Client: How can an antibody grip a surface where charged side chains, which favour water, sit among aromatic rings, which favour burial? The target is a 4-vinyl reductase 4VR domain-containing protein from an Altiarchaeales archaeon.

Target: MRYISISQSEIQEIKRLHESVLSKSSGGLFYSIGRKFGRDIAKEIQDRDRFFEEAARILKDRNIVEDISFDEKTVTVKGSIEVRKENHPTCDVLRGMLQALYRAYYGKKVYCEEIQCESTGADKCIFEMREEVI

Starting Fv: VH: QVQLVQSGAEVKKPGSSVKVSCKASGGSFSDYSSIWVRQAPGQGLEWMGRISLALGTTNYAQKFQGRVTITADKSTTTAYMELSSLRSEDTAVYYCARGLSFLNPGDLADWGQGTLVTVSS VL: DIQMTQSPSTLSASVGDRVTITCRASQSISSYLAWYQQKPGKAPKLLIYKASNLQSGVPSRFSGSGSGTEFTLTISSLQPDDFATYYCQQDESKTWTFGQGTKLEIK

A model of the two together, with the target as the first chain:
């Protein structure tokens, strides 16, 4: 498998260009992309007893986050690659990745909401897993 | 159906420690937290702490910070609560419990039978 | 730790009565509140989770409401089996807390 390096600003430009075309739909697109990436990360983890420890290591090693702490229904993150100055949460790929990790581990339908984001001036991002209700 | 079976009653002297076990059967052990609650005679419920088995993290009530240690052994599906520096006011029934789901980890659906710990000189 | 305060401490009522027990949090806990029933010599039993969701196997005469800092448990028509002690409990924070309890006695 071949890997490349792209900058945080390049990722943000790609996202801004899609936002300019898709407007409100872009968050759902990035969430769906994140879920695919999270499913792929979950498949790399062989030891269920160390699942979230390994997930944290992979996310940090790939520079997706600087620091991450998992709890049962919440995830705390510092230095998400998706952080940029905004008036709303921006970490839609990451919240999709987190949803896929929790679904893979627990086998339950959930969705992930970013309830606090560094993009809006908070000191960290906080994500919450919720029941998927129609 | 999850069943939580605790170790038997103990009589302890002040200044000693007690370690109560809680064996789980009939469900996934490592997906949920193990939660510990005590009740002194004629008193209310008092939350002591928990261990998240999926994450390996612990959280303790401020009152017990420094005296309580909660651990788990996944190979035996058993959680343990150890309380040190015992005093007479630690005489209580100690319960282990398990949450309803990972989304509702503090909604304590399954409980052990309780373990009476008596601290007397 | 978040303080949980129940009222009343003791409540006397007759079979068929409508009963309301309240629980106050020292800070907002959103809807992260559970209600438990406990009979002497028994472990507590979960009745209500997330303020208003009825646990499986619990009779529909039990209901819960509230959000933020104030919560209520209601029993619409008391039955003989309902005389017990009731506890509220929050799990919004990483450190969970119980209320001091409400003893429901037969009048």
């Amino acid at each position: 498998m071949r890997y490349i390096s792209i900058s945080q600003s390049e990722i943000q430009e790609i996202k801004r260009l899609h936002e300019s075309v898709l407007s409100k739909s872009s968050g759902g697109l990035f969430y769906s992309i994140g879920r695919k990436f999270g499913r792929d990360i979950a498949k790399e983890i062989q030891d269920r007893d160390r699942f979230f420890e390994e997930a944290a290591r992979i996310l940090k090693d790939r520079n997706i986050v600087e620091d991450i702490s998992f709890d049962e229904k919440t995830v705390t993150v510092k230095g998400s690659i998706e952080v940029r100055k905004e008036n709303h949460p921006t970490c839609d790929v990451l919240r999709g990745m987190l949803q896929a990790l929790y679904r893979a581990y627990y086998g339950k339908k959930v969705y992930c909401e970013e309830i606090q984001c560094e993009s809006t001036g908070a000191d960290k991002c906080i994500f919450e897993m919720r029941e998927e209700v129609i | 159906q999850v069943q939580l079976v605790q170790s038997g009653a103990e009589v302890k002297k002040p200044g000693s420690s007690v370690k109560v076990s809680c064996k789980a059967s009939g469900g996934s052990f490592s997906d949920y937290s193990s939660i510990w609650v005590r009740q002194a005679p004629g008193q209310g419920l008092e939350w002591m702490g928990r261990i998240s088995l999926a994450l390996g993290t612990t959280n303790y009530a401020q009152k017990f910070q420094g005296r309580v240690t909660i651990t788990a052994d996944k190979s035996t599906t058993t959680a343990y609560m150890e309380l040190s520096s015992l005093r007479s006011e630690d005489t209580a029934v100690y319960y282990c419990a398990r949450g309803l789901s990972f989304l509702n980890p503090g909604d304590l659906a399954d409980w052990g039978q309780g373990t009476l710990v008596t601290v007397s000189s | 730790d978040i303080q949980m305060t129940q009222s009343p401490s003791t409540l006397s009522a007759s079979v068929g009565d409508r009963v309301t027990i309240t629980c106050r949090a020292s800070q907002s806990i959103s809807s992260y509140l559970a209600w438990y029933q406990q009979k002497p010599g028994k472990a507590p039993k979960l009745l209500i989770y997330k303020a208003s969701n009825l646990q499986s196997g619990v009779p529909s005469r039990f209901s819960g409401s509230g959000s933020g800092t104030e919560f209520t448990l209601t029993i619409s028509s008391l039955q003989p089996d309902d005389f017990a002690t009731y506890y509220c409990q929050q799990d919004e924070s990483k450190t969970w807390t119980f209320g001091q309890g409400t003893k429901l006695e037969i009048k």

Consultant: Every structure and binding effect here is a computed best guess, not a measurement. HC and LC mark the binder's heavy and light chains, each numbered sequentially.

Client: The starting design has no reliable pose, so no contacts to go by. Briefly: HC F102Y, in CDR-H3, and binding?

Consultant: Predicted to improve it; this mutant becomes the current lead. The tyrosine rests against target Y106 and K108. Its hydroxyl may suit that partly polar spot, though no hydrogen bond explains the gain.

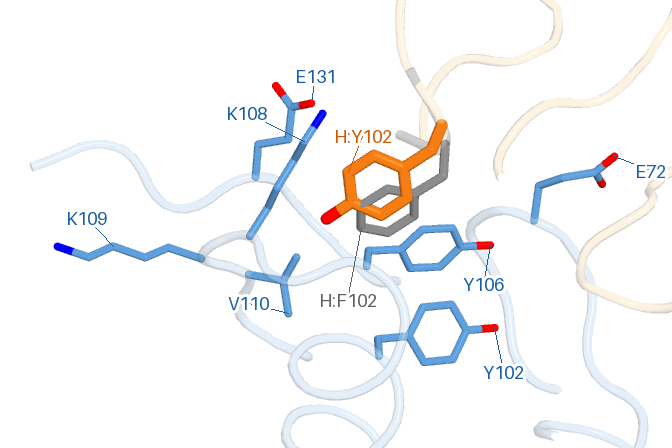
HC F102Y near target Y106 and K108, with the old side chain gray, the new orange and target residues blue. Each close-up shows one of several predicted models, with close polar atoms joined by dashes; some don't hold up in repeat predictions, and the text doesn't count them.

Client: HC S52 grazes target E72, HC L55 lies against target F52 and F70 to E72, HC N104 brushes target E131, and LC D91 salt-bridges target K73. How do HC S52P, L55G and N104I with LC D91E change affinity?

Consultant: They are predicted to lower it sharply, leaving no credible pose. Proline and glycine may unsettle CDR-H2, but no swap is isolated.

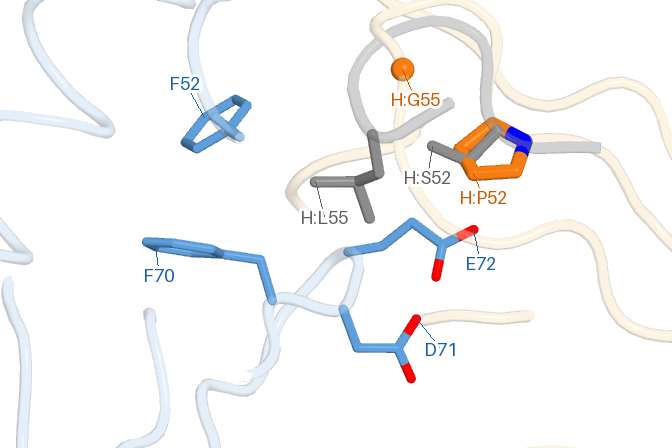
HC L55G and S52P near target F52, F70, D71 and E72.

Client: HC A54, in CDR-H2, sits against target Y105. Characterise the effect of HC A54V.

Consultant: Very unfavourable: modelled binding suffers and docking becomes uncertain. Branched valine may not fit with the surrounding loop as it stands.

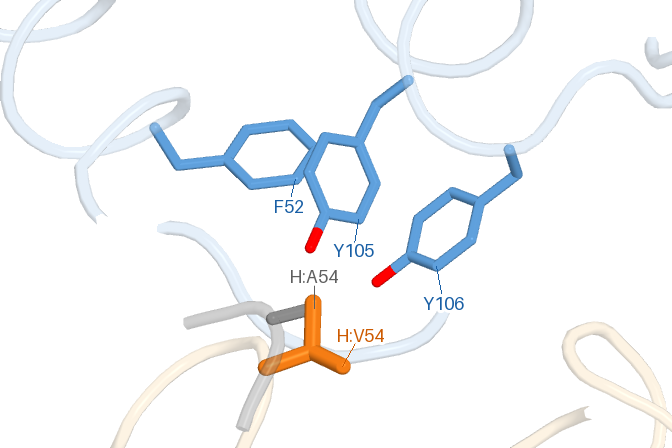
HC A54V near target F52, Y105 and Y106.

Client: HC S52 skims target E72, HC S101 hydrogen-bonds to target E131, and HC L103 contacts target Y102 and M129 to E131. Are HC S52T, S101E and L103D likely to strengthen binding?

Consultant: No, much weaker binding is expected, with no settled pose. Two new carboxylates near target E131 plausibly repel it, and one replaces a hydrophobic contact.

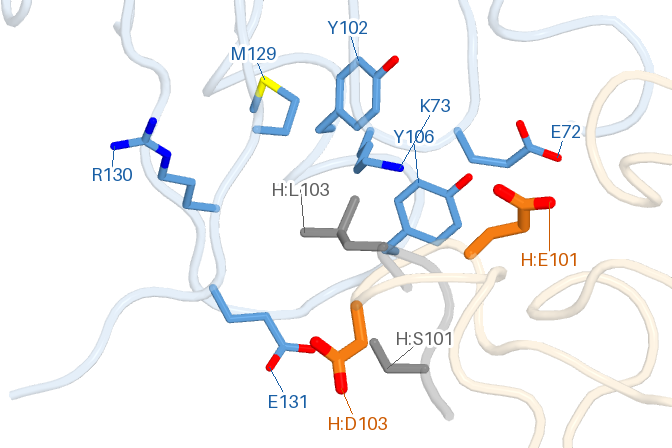
HC L103D and S101E near target Y102, M129 and E131.

Client: HC S30 brushes target Y105, HC R50 salt-bridges target D71 and E72, and HC Y102 meets target Y106 and K108. LC Y32 touches target K73 and hydrogen-bonds to target E128. Are HC S30Y, R50M and Y102F with LC Y32F bad news?

Consultant: Yes, very bad for predicted binding; no dependable complex emerges. Losing arginine's charge is a likely contributor, though the other swaps could matter too.

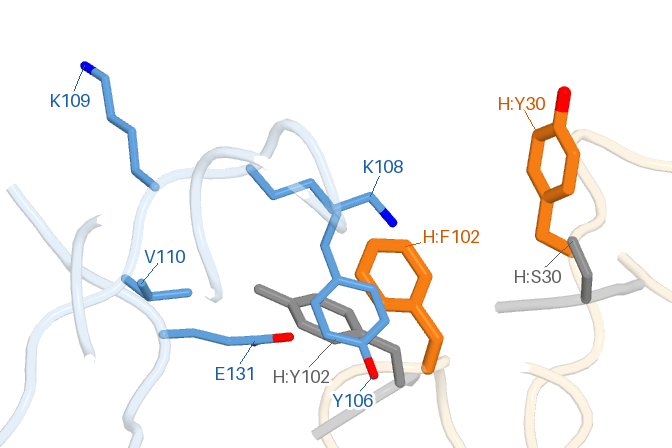
HC Y102F and S30Y, with target Y106 and K108.

Client: HC D31 pairs with target R48 and leans on target Y106, while LC Y32 meets target K73 and E128. HC D31G plus LC Y32F, and binding?

Consultant: Predicted to impair it severely, with placement unresolved. The swaps remove a salt bridge and a hydrogen-bonding hydroxyl, and either loss might be responsible.

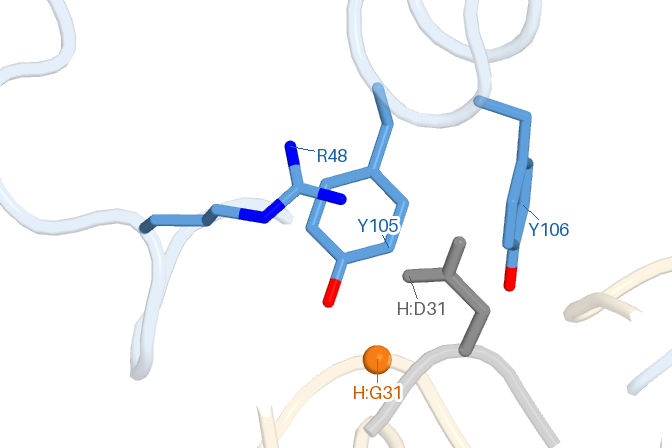
HC D31G near target R48, Y105 and Y106.

Client: HC Y102 rests on target Y106 and K108, HC P105 on target E72, and LC K94 just reaches target S69 and D71. How do HC Y102D and P105K with LC K94Y change affinity?

Consultant: Expected affinity falls steeply, and no clear pose remains. CDR-H3 may miss both the ring's surface and proline's stiffness.

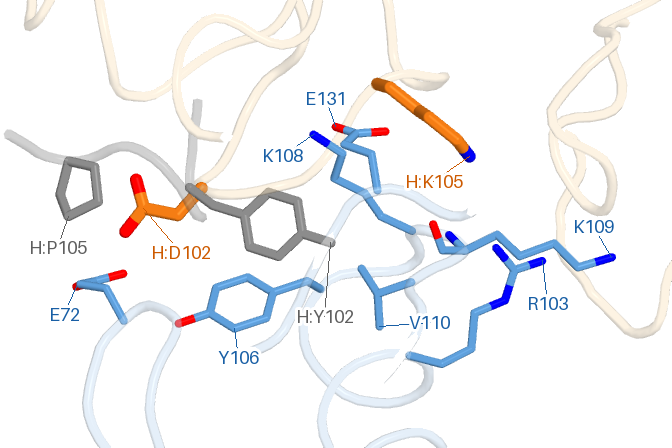
HC Y102D and P105K near target E72, Y106 and K108.

Client: HC Y32 has no lasting contact, HC R50 pairs with target D71 and E72, and HC S52 grazes the latter. Characterise HC Y32E, R50L and S52T.

Consultant: Strongly unfavourable in the prediction, with no trustworthy docking. Removing a positive charge and adding a negative one probably suits this acidic loop poorly.

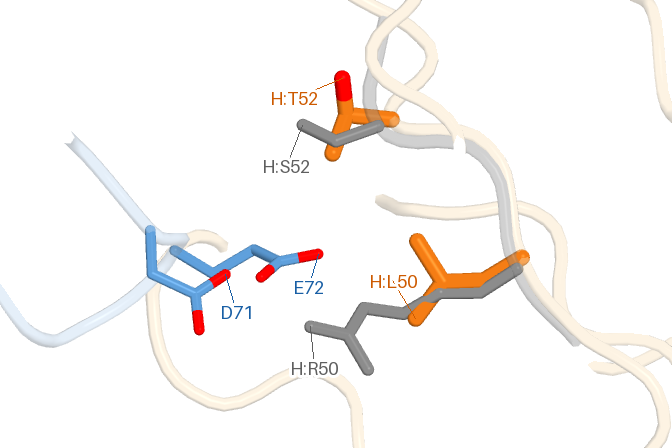
HC R50L and S52T near target D71 and E72.

Client: HC P105 presses against target E72. Is HC P105S alone likely to strengthen binding?

Consultant: No, it is predicted to weaken it greatly, leaving the pose undefined. Proline restricts the backbone, so it may hold CDR-H3 in shape as well as supplying contact.

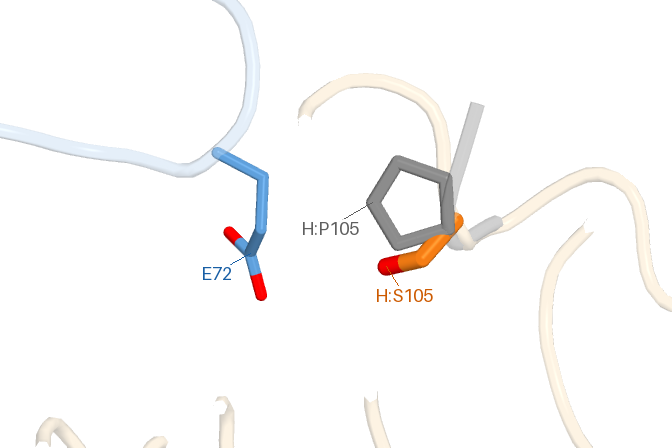
HC P105S beside target E72.

Client: HC A54 touches target Y105, HC L55 target F52 and F70 to E72, and HC Y102 target Y106 and K108. LC W96 has no regular target partner. Are HC A54V, L55G and Y102F with LC W96L bad news?

Consultant: No, good news for predicted binding, and this becomes the current lead. The pose shifts. HC V54 takes over leucine's patch, HC G55 makes a backbone-to-backbone hydrogen bond with target F70, and HC F102 nestles among target E72, Y102, Y106, K108 and V110. LC L96 stays out of contact.

HC D31 gains hydrogen bonds to target Y105 and Y106, and HC S33 to target E72. Contacts lapse between HC K74 and target D49, HC S101 and target E131, and HC L103 and target Y102.

All three HC swaps appear in earlier losing mutants, so context matters. Perhaps glycine makes room for valine, which replaces the lost hydrophobic contact.

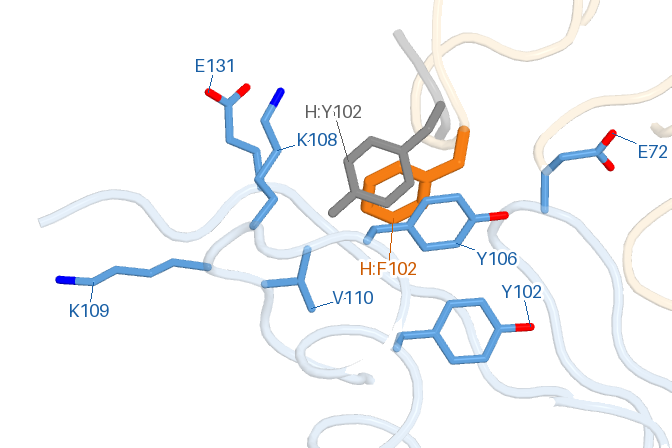
HC Y102F among target E72, Y102, Y106, K108 and V110.

Client: HC S28 hydrogen-bonds to target R48, and LC Y32 now only skims target K73. Briefly: HC S28Y with LC Y32A?

Consultant: Little predicted effect, so the current lead stays. HC Y28 lies against target R48, perhaps an even trade for the hydrogen bond. LC A32 loses touch, and LC K50 comes near the similarly charged target K73.

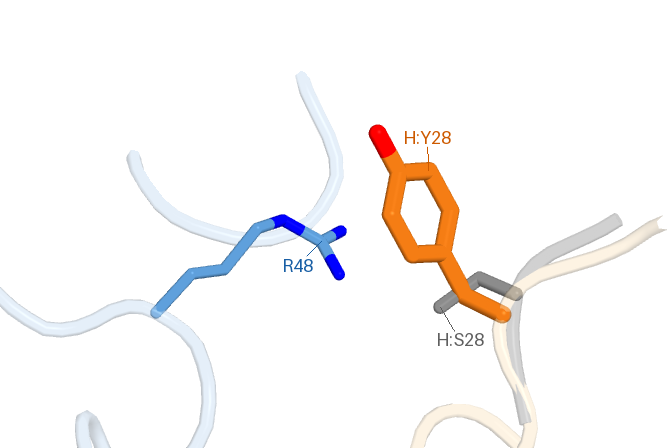
HC S28Y beside target R48.

Client: HC R50 bridges target D71 and E72, HC F102 occupies the patch around target Y106, and LC K94 now salt-bridges target D71 and hydrogen-bonds to target T74. How do HC R50H and F102N with LC K94T change affinity?

Consultant: A large drop is predicted, without a convincing pose. Probably the acidic loop loses its countercharges while asparagine cannot replace the ring, though their shares are unknown.

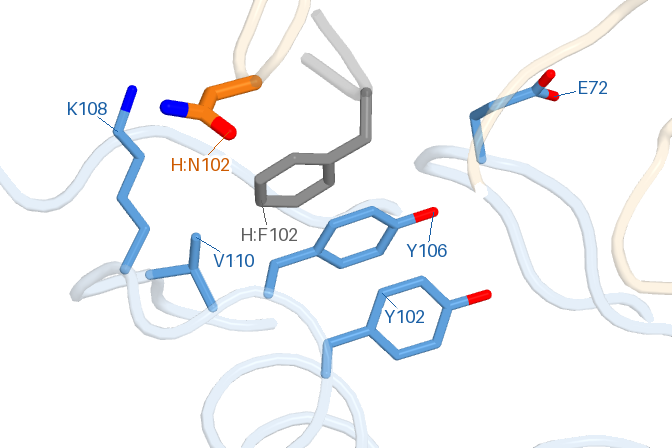
HC F102N near target Y102, Y106 and V110.

Client: HC Y32 grazes target E72, HC V54 covers target F52 and F70 to E72, HC G55 bonds to target F70's backbone, and HC N104 lacks a stable contact. Characterise HC Y32R, V54I, G55L and N104S.

Consultant: Unfavourable: computed binding suffers. HC I54 reaches only target F52, and HC L55 touches target F52 and F70 without the backbone bond. HC R32 and S104 add nothing, while HC D31 loses its hydrogen bonds to target Y105 and Y106. Extra bulk in CDR-H2 may prevent a close approach.

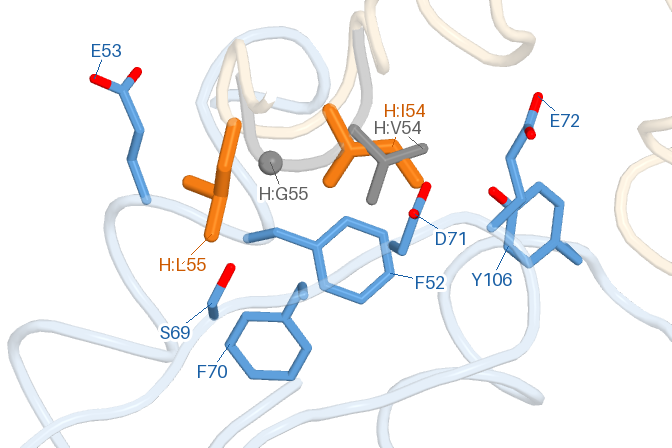
HC V54I and G55L near target F52 and F70.

Client: In CDR-H1, HC D31 salt-bridges target R48 and bonds to target Y105 and Y106, while HC Y32 brushes target E72. Are HC D31E and Y32Q likely to strengthen binding?

Consultant: Yes, that is the prediction, and both enter the current lead. HC E31 keeps those partners but drops the hydrogen bond to target Y105; HC Q32 still brushes target E72. Glutamate's reach may ease the salt bridge, but the contacts do not explain the gain.

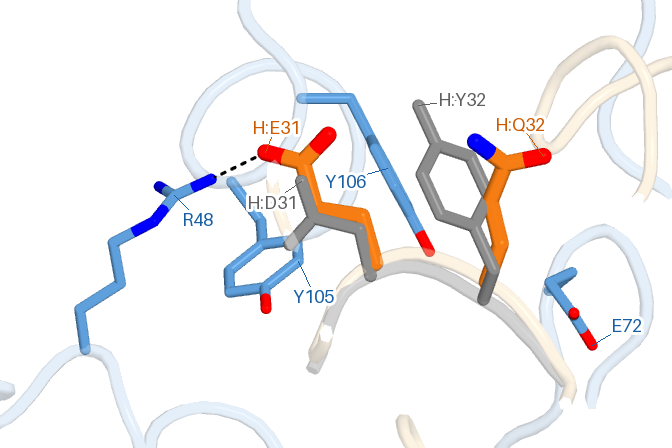
HC D31E and Y32Q near target R48, E72, Y105 and Y106.

Client: HC N104, in CDR-H3, has no persistent target contact. Is HC N104S bad news?

Consultant: Neither good nor bad for modelled binding, and it is not kept. Serine also finds no partner, which probably explains the indifference.

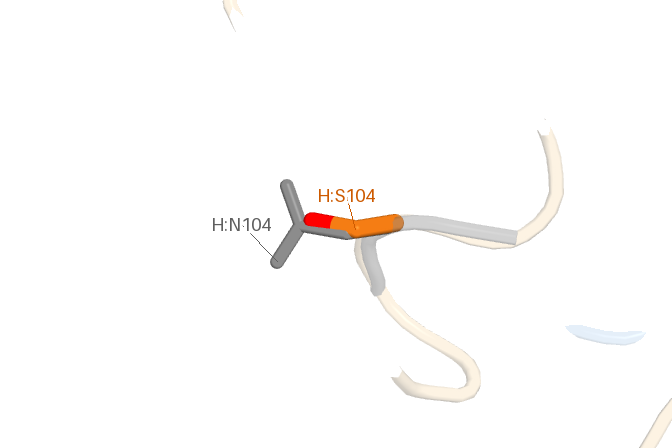
HC N104S, with no target residue close enough to draw.

Client: HC S33 hydrogen-bonds to target E72, while LC D91 and T95, in CDR-L3, currently make no consistent contact. HC S33N with LC D91N and T95L, and binding?

Consultant: Predicted to improve it, making this the current lead. HC N33 both hydrogen-bonds to target E72 and rests against it, and HC T57 gains a hydrogen bond to target D71. Fuller engagement of the acidic loop may be the reason, although the LC swaps, still out of contact, could help indirectly.

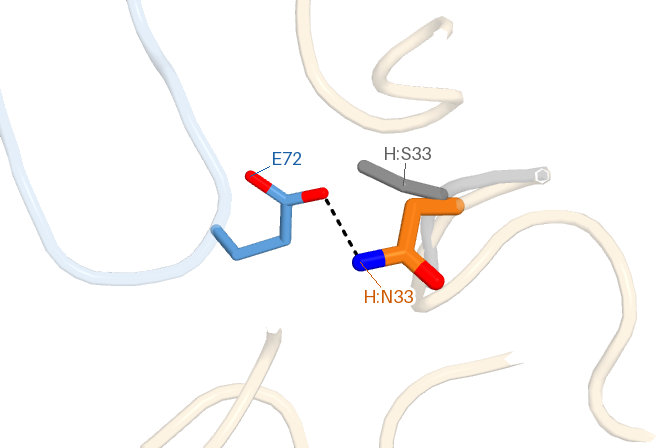
HC S33N beside target E72.

Client: Which design is best overall?

Consultant: That last mutant, with a confidently modelled interface and far better predicted binding than the start. It carries HC D31E, Y32Q, S33N, A54V and L55G, plus LC D91N, T95L and W96L. HC 102 is back to phenylalanine.

Final Fv: VH: QVQLVQSGAEVKKPGSSVKVSCKASGGSFSEQNSIWVRQAPGQGLEWMGRISLVGGTTNYAQKFQGRVTITADKSTTTAYMELSSLRSEDTAVYYCARGLSFLNPGDLADWGQGTLVTVSS VL: DIQMTQSPSTLSASVGDRVTITCRASQSISSYLAWYQQKPGKAPKLLIYKASNLQSGVPSRFSGSGSGTEFTLTISSLQPDDFATYYCQQNESKLLTFGQGTKLEIK

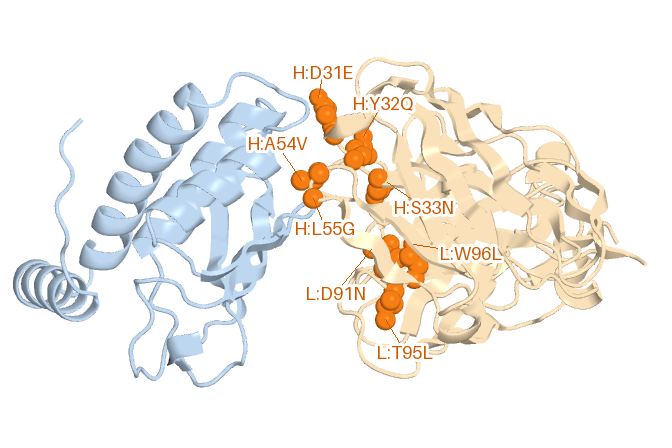
The final complex, with the target pale blue, the binder pale orange and side chains that differ from the start as orange spheres.

Client: What does this target want from a binder?

Consultant: The predictions favour surrounding target D71 and E72 with positive charges, HC R50 and LC K94, and hydrogen-bonding groups, HC N33, S52 and T57. An acid at HC 31 answers target R48 while lying against target Y105 and Y106.

They also favour hydrophobic contact on either side: an aromatic ring at HC 102 against target Y106 and K108, HC L103 against target V110 and M129, and HC V54 against target F52 and F70, paired with glycine at HC 55 for the backbone bond. Proline belongs at HC 105.

The modelled losses argue against stripping those positive charges, putting acids at HC 101 to 103, or making HC 54 and 55 bulky together. Most of that evidence comes from combined swaps, so neighbouring positions are best judged together.